# Shaping a nanobody against an XRE family regulator

The target is an XRE family transcriptional regulator from the Bacillus cereus group, possibly a single domain of the full protein.

Target sequence: MAKLNTQRAKQIRLQLGYSQEEVAKHLECTKGSYCQMELGYRQPSLEKLGRLSKLYKVSTDELLEIS

Starting nanobody sequence: EVQLLESGGGLVQAGDSLRLSCAASGRTFSMMAMGWFRQAPGKEREFVAAITAVKGRTYYADSVKGRFTISRDNAKNTVYLQMNSLKPEDTAIYYCAALLYVEPIPGGYDIEVGYWGQGTQVTVSS

The site on the target comprises a helical stretch from Lys10 to Leu16, the loop from Gly17 to Ser19, helical Glu22, and a patch from Leu55 to Val58. The nanobody meets it with its binding loops, CDR1, CDR2 and CDR3. Numbering is sequential along each chain and follows no antibody scheme.

Every structure and binding effect described here is computed rather than measured. Each round alters the running best, initially the starting design, and substitutions carry forward only where stated.

## CDR2 and its neighbours

Round 1. What happens on changing the binder's threonine 52 to isoleucine and valine 54 to alanine in CDR2, with leucine 100 to phenylalanine in CDR3?

Result: Predicted affinity is lower. Thr52 originally rests against target Gly17, Val54 lies on target Leu16 with a hydrogen bond between their backbones, and Leu100 grazes target Gln11 and Gln15. The variant cannot be placed reliably, and no single substitution can be blamed.

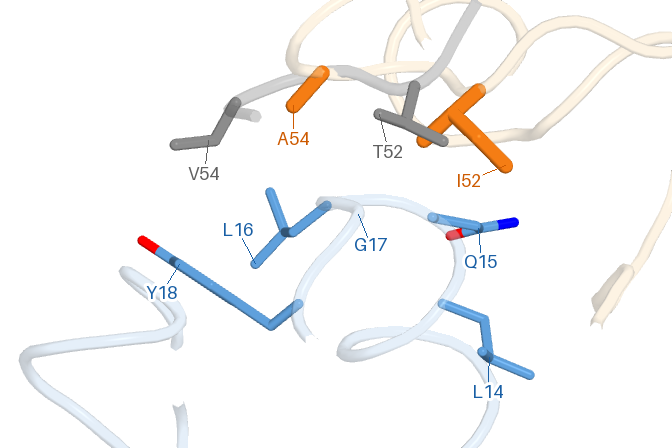
Threonine 52 to isoleucine and valine 54 to alanine beside target Leu14 to Tyr18, with old side chains gray, new ones orange and target residues blue. In every panel, a dashed line is a polar contact in that particular model; the discussion ignores those that don't recur across predictions.

Round 2. How about methionine 31 to valine, in CDR1?

Result: This is predicted to be deleterious. Met31 leans on target Leu16 and Lys57. A short, branched valine may not reach them, though its placement is uncertain.

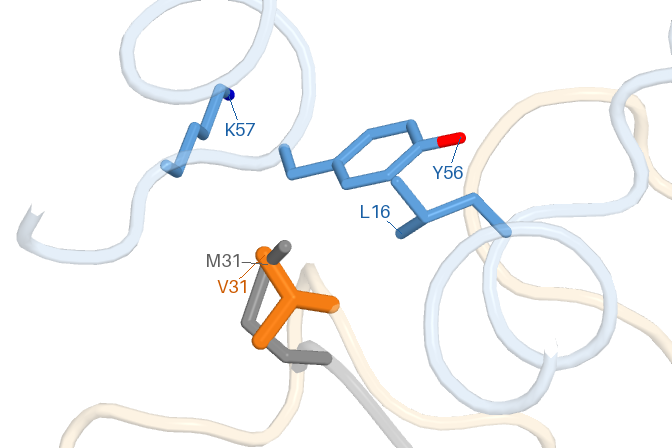
Methionine 31 to valine near target Leu16, Tyr56 and Lys57.

Round 3. What does arginine 57 to valine do in CDR2?

Result: It is predicted to be about neutral, and the running best keeps arginine. Arg57 hydrogen-bonds to the backbone of target Gly17 and forms a salt bridge with target Glu22, whereas valine only brushes Gly17. Those polar bonds may gain little over bonds to water.

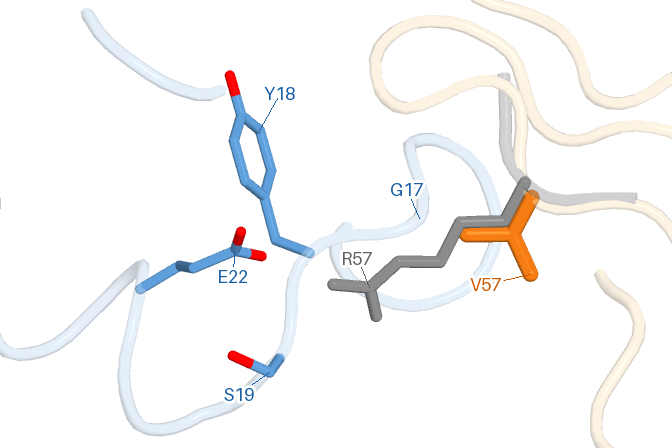
Arginine 57 to valine near target Gly17, Ser19 and Glu22.

Round 4. And alanine 33 to isoleucine, in CDR1?

Result: The variant has lower predicted affinity. Ala33 sits just within reach of target Gln15. Isoleucine may crowd that spot, although there is no dependable structure to check.

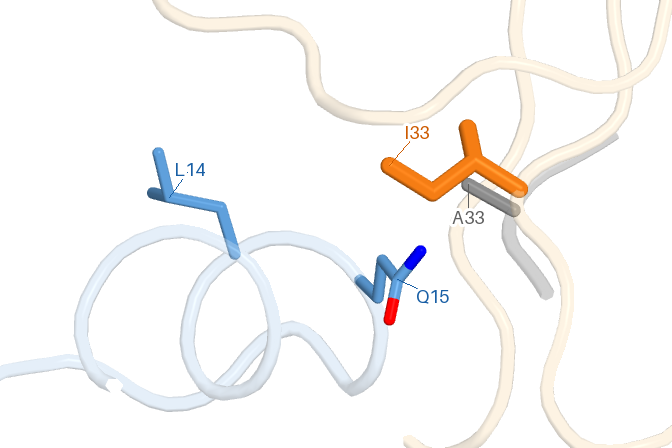
Alanine 33 to isoleucine beside target Leu14 and Gln15.

Round 5. What follows from threonine 52 to aspartate in CDR2, with leucine 99 to tyrosine and glutamate 103 to threonine in CDR3?

Result: Together they are predicted to be deleterious. Beforehand, Thr52 meets target Gly17, the Leu99 backbone hydrogen-bonds to target Gln15, and Glu103 pairs with target Lys10. No clear binding mode emerges afterwards. Losing the charge pair or burying an aspartate could each be costly.

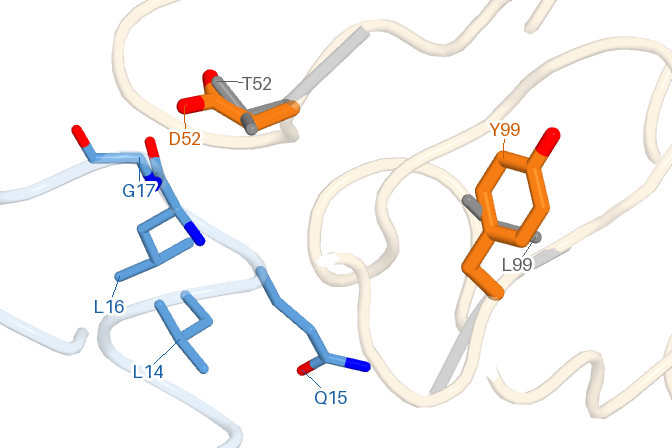
Threonine 52 to aspartate and leucine 99 to tyrosine, laid onto the earlier pose beside target Leu14 to Gly17.

Round 6. What if we change lysine 55 to leucine in CDR2 and leucine 100 to isoleucine in CDR3?

Result: Predicted affinity is lower. Lys55 bonds backbone to backbone with target Leu16, lies along Gly17 and Tyr18, and forms a salt bridge with Glu22, while the binder's Leu100 makes only glancing contact. The variant's position is unresolved. Leucine cannot replace lysine's charge, which may account for part of the loss.

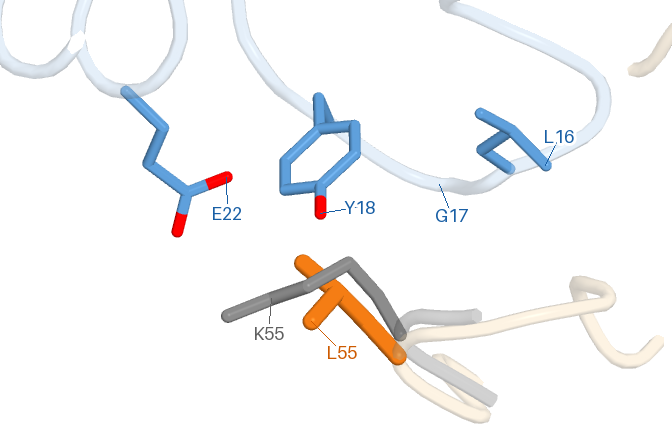
Lysine 55 to leucine near target Leu16, Tyr18 and Glu22.

Round 7. How do valine 54 to tryptophan in CDR2 and tyrosine 101 to leucine in CDR3 fare?

Result: The pair is predicted to be beneficial, and both enter the running best. Trp54 keeps valine's backbone bond and contact with target Leu16, and its broad ring also reaches target Tyr56 and Lys57, while the binder's Met31 loses Lys57. Tyr101 skims target Gln11 and Leu14, and Leu101 skims only Leu14. The wider packing is a plausible cause, but this round cannot divide the credit.

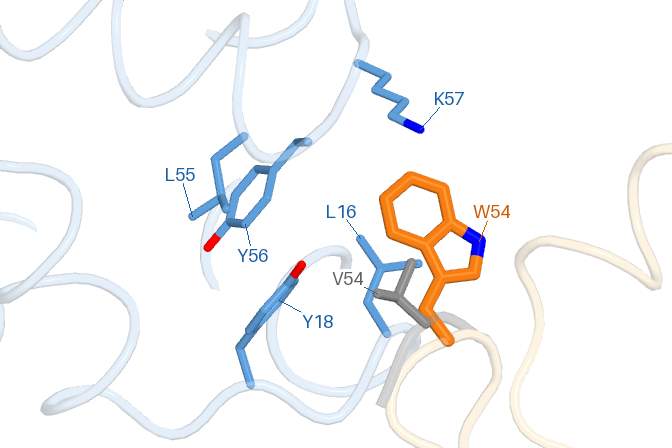
Valine 54 to tryptophan among target Leu16, Tyr18, Tyr56 and Lys57.

## CDR3 and the target helix

Round 8. What comes of leucine 100 to asparagine, in CDR3?

Result: Predicted affinity is much higher, and Asn100 joins the running best. Where leucine hardly engages target Gln11 and Gln15, asparagine hydrogen-bonds to Gln11. The binder's Ala33 now settles against Gln15, and its Leu101 gains a backbone bond to Gln15 and closer contact with target Leu14, which binder Glu103 gives up. A small amide probably suits these polar glutamines and lets neighbouring residues sit closer.

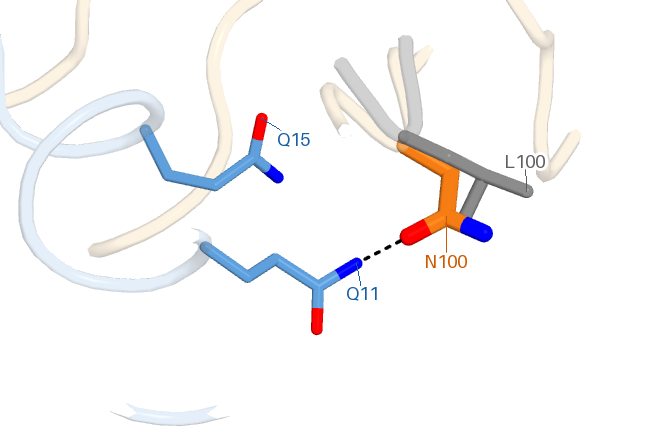
Leucine 100 to asparagine beside target Gln11 and Gln15.

Round 9. What about asparagine 100 to histidine?

Result: This is predicted to be strongly deleterious. The bond to target Gln11 gives way to faint contact with Gln11 and Gln15, and the binder's Trp54 loses target Tyr18. Histidine is also polar, so its size or shape may be the difficulty.

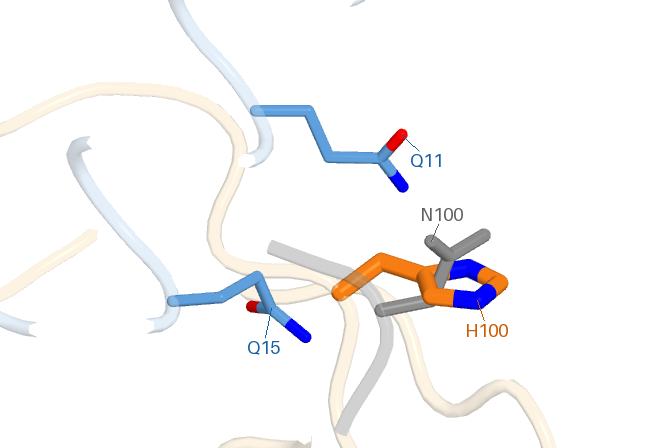
Asparagine 100 to histidine beside target Gln11 and Gln15.

Round 10. How does the design respond to arginine 57 to proline in CDR2 and proline 104 to glycine in CDR3?

Result: Its predicted affinity is much lower. In the running best, Arg57 bonds to target Gly17 and Glu22, and Pro104 rests on target Leu14. The variant yields no trustworthy complex. Since valine is tolerated at 57 in round 3, a backbone restricted by proline or loosened by glycine seems a likelier cause than the missing arginine.

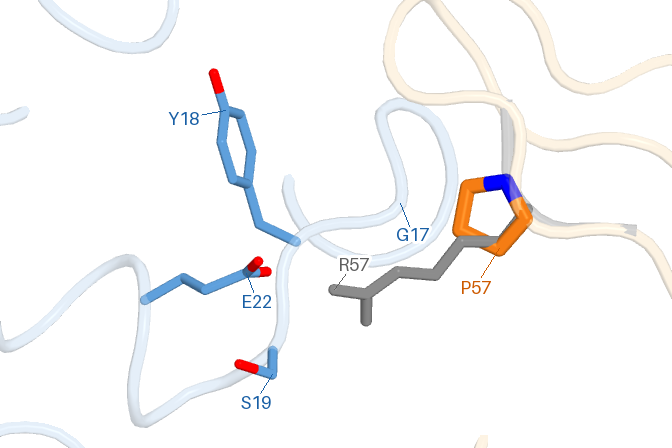
Arginine 57 to proline, laid onto the earlier pose near target Gly17 and Glu22.

Round 11. What does reverting leucine 101 to tyrosine do?

Result: The reversal is predicted to be strongly deleterious. Leu101 fits against target Leu14 and Gln15 and bonds to Gln15 through its backbone. With tyrosine the arrangement becomes uncertain, perhaps because the ring is too large. Leucine therefore matters in its own right, at least alongside Asn100.

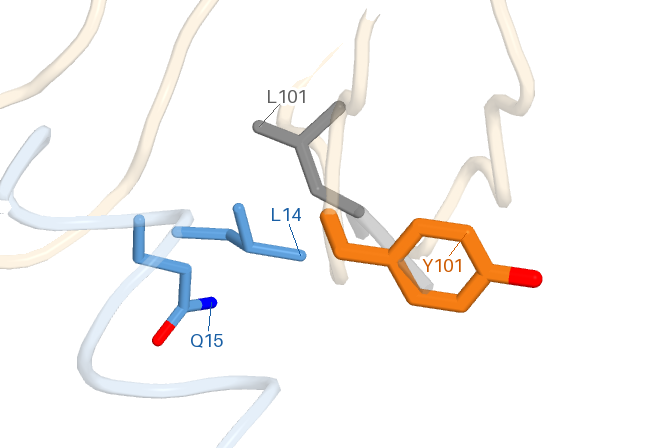
Leucine 101 to tyrosine beside target Leu14 and Gln15.

## The loops around target Gln15 and Leu16

Round 12. What happens with methionine 31 to arginine in CDR1, tryptophan 54 to valine in CDR2 and aspartate 110 to glutamate in CDR3?

Result: Predicted affinity is far lower. Met31 by now touches target Leu16 and Val58; arginine keeps Val58 and adds a salt bridge to target Glu62. Val54 retains the hold on target Leu16 but loses Tyr18, Tyr56 and Lys57. Neither residue at binder position 110 makes steady contact. The lost tryptophan surface is the likeliest cause, though it is not tested alone.

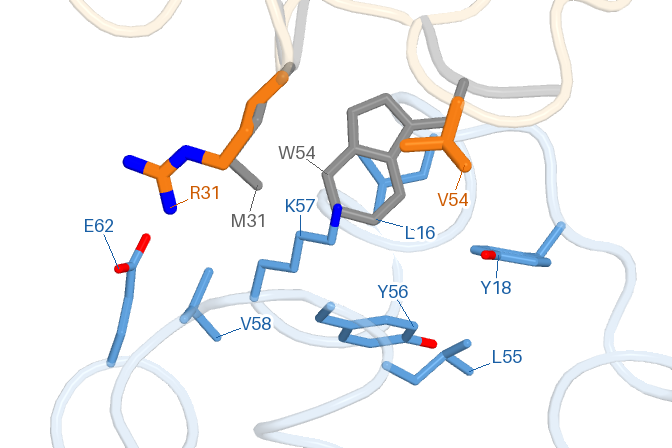
Tryptophan 54 to valine and methionine 31 to arginine near target Leu16, Tyr18, Tyr56, Val58 and Glu62.

Round 13. And alanine 33 to histidine in CDR1, with valine 102 to glutamine in CDR3?

Result: The combination is predicted to be strongly deleterious. Ala33 lies against target Gln15, while Val102 only skirts target Lys10 and Leu14. The new contacts cannot be assigned, but crowding at 33 would agree with round 4.

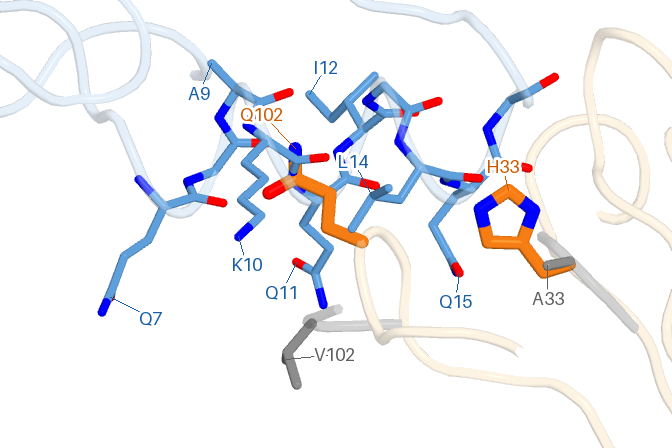
Alanine 33 to histidine and valine 102 to glutamine, laid onto the earlier pose along target Gln7 to Leu16.

Round 14. How does asparagine 100 to tyrosine fare?

Result: It gives much lower predicted affinity. Asparagine bonds to target Gln11, whereas the tyrosine variant finds no convincing position. As with histidine, a ring may be too bulky here.

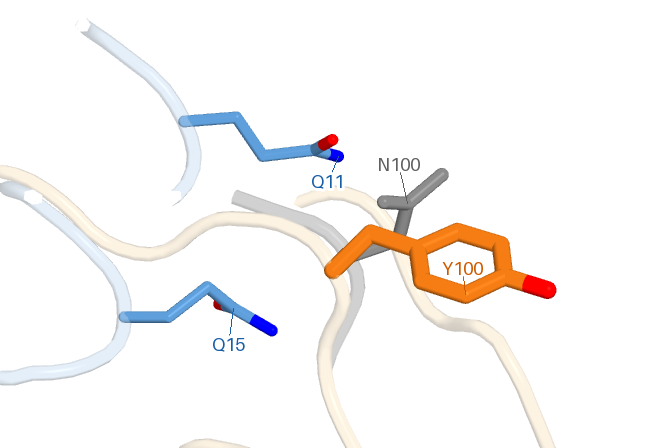
Asparagine 100 to tyrosine, laid onto the earlier pose beside target Gln11 and Gln15.

Round 15. What of threonine 52 to serine with asparagine 100 to arginine?

Result: These are predicted to be strongly deleterious. Serine, lacking threonine's methyl group, only brushes target Leu14 to Gly17. Arg100 trades the bond to target Gln11 for one from its backbone to Gln15. The binder's Leu101 loses its hold on Gln15, and Pro104 leaves target Leu14 as Glu103 returns to it. CDR3 appears to shift, but either substitution could be responsible for the loss.

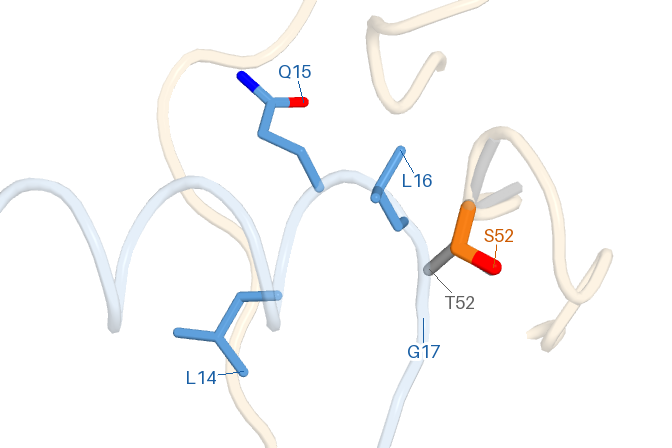
Threonine 52 to serine beside target Leu14 to Gly17.

Round 16. What does lysine 55 to asparagine do in CDR2?

Result: Predicted affinity is much lower. Lysine stretches along target Gly17 and Tyr18 to pair with Glu22, and no reliable complex is modelled without it. Asparagine, like leucine in round 6, is shorter and uncharged, suggesting that reach, charge or both matter.

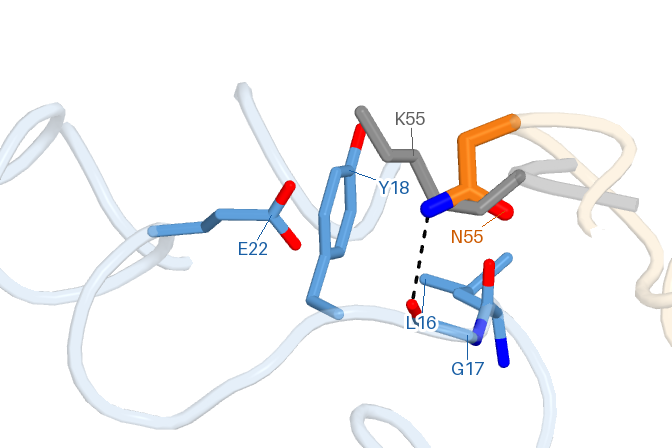
Lysine 55 to asparagine near target Gly17, Tyr18 and Glu22.

Round 17. What if we combine threonine 52 to valine, asparagine 100 to aspartate and leucine 101 to methionine?

Result: The set is predicted to be strongly deleterious. The original residues meet target Gly17, Gln11, and Leu14 with Gln15, respectively; their replacements cannot be located with confidence. Sizes change little, so the lost hydroxyl, the added charge or the more flexible chain could be at fault.

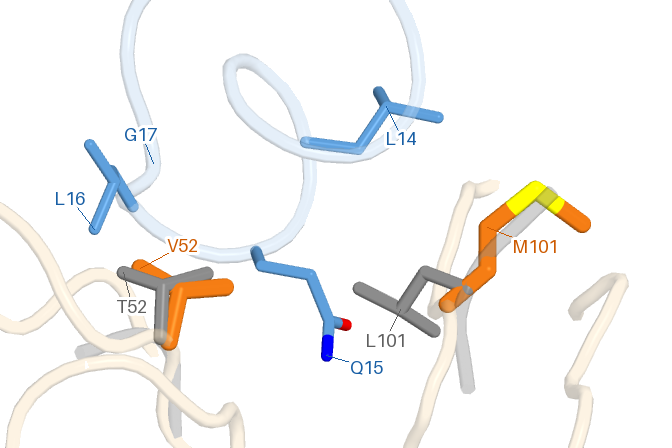
Leucine 101 to methionine and threonine 52 to valine, laid onto the earlier pose beside target Leu14 to Gly17.

Round 18. What comes of methionine 31 to arginine and methionine 32 to aspartate in CDR1, with aspartate 110 to glutamate in CDR3?

Result: Predicted affinity is higher, and all three pass into the running best. Arg31 exchanges methionine's contact with target Leu16 and Val58 for a hydrogen bond to the backbone of target Tyr56. Binder position 32 still only grazes target Gln15, and 110 has no lasting contact. Arginine may suit an exposed carbonyl at the helix end, but its share is not isolated. Round 12 also contains Arg31 and Glu110, which hints that losing Trp54 is the cost there, although Asp32 differs too.

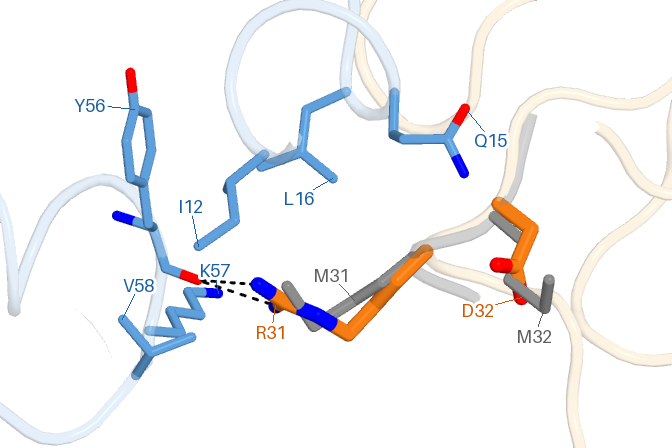
Methionine 31 to arginine and methionine 32 to aspartate near target Gln15, Leu16, Tyr56 and Val58.

Round 19. What does asparagine 100 to arginine do on its own?

Result: It is predicted to be strongly deleterious. In this running best, Asn100 only lightly touches target Gln11 and Gln15, while Arg100 both lies against Gln11 and hydrogen-bonds to it. Yet the binder's Ala33 and Leu101 lose their close fit against Gln15. Asparagine's value may thus lie less in its own bond than in the room it leaves its neighbours.

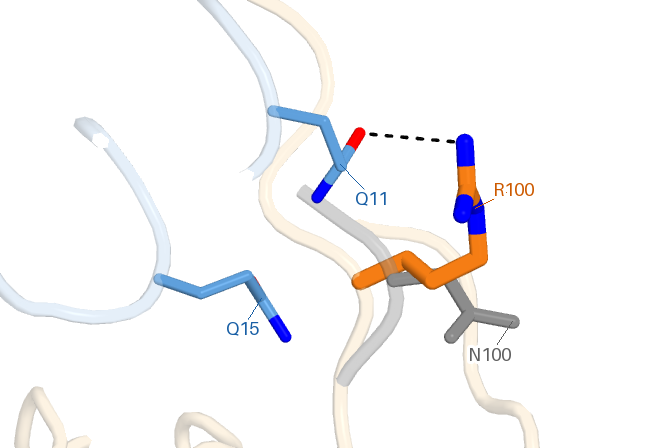
Asparagine 100 to arginine beside target Gln11 and Gln15.

## The whole interface

The overall best is the design from round 18, with much higher predicted affinity than the start. It carries Arg31, Asp32, Trp54, Asn100, Leu101 and Glu110.

Final sequence: EVQLLESGGGLVQAGDSLRLSCAASGRTFSRDAMGWFRQAPGKEREFVAAITAWKGRTYYADSVKGRFTISRDNAKNTVYLQMNSLKPEDTAIYYCAALNLVEPIPGGYEIEVGYWGQGTQVTVSS

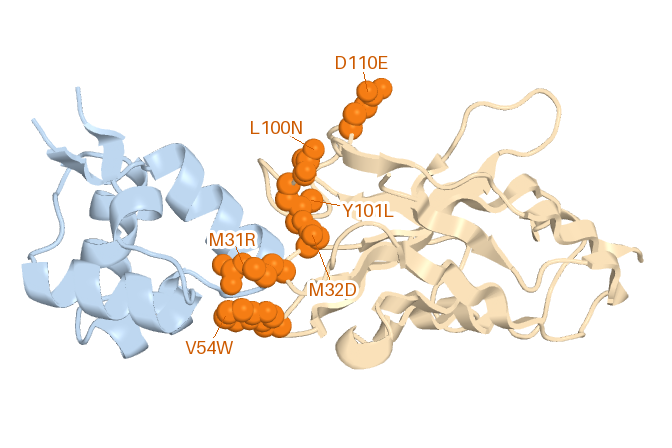
The final complex, with the target pale blue, the binder pale orange and side chains that differ from the start as orange spheres.

In this confidently modelled complex, the binder's Ala53, Trp54 and Lys55 bond backbone to backbone with target Gln15 or Leu16, while the backbones of Leu99 and Leu101 also bond to Gln15. At the edge, binder Glu103 pairs with target Lys10, and Pro104 covers target Leu14.

Around that frame, the predictions most directly favor a long, positive lysine at binder position 55 facing target Glu22, a compact, neutral asparagine at 100, leucine at 101 against target Leu14, and a small alanine at 33 beside target Gln15. From combined substitutions, they also lean toward a broad aromatic at 54, threonine at 52, and Arg31 together with Asp32 and Glu110. Position 57 appears able to spare its salt bridge.

The predictions argue against bulk at 33, rings, leucine or arginine at 100, tyrosine at 101, valine at 31 and shorter, uncharged residues at 55. Above all, they favor a close fit around target Gln15 and Leu16 over a new hydrogen bond or salt bridge gained at its expense.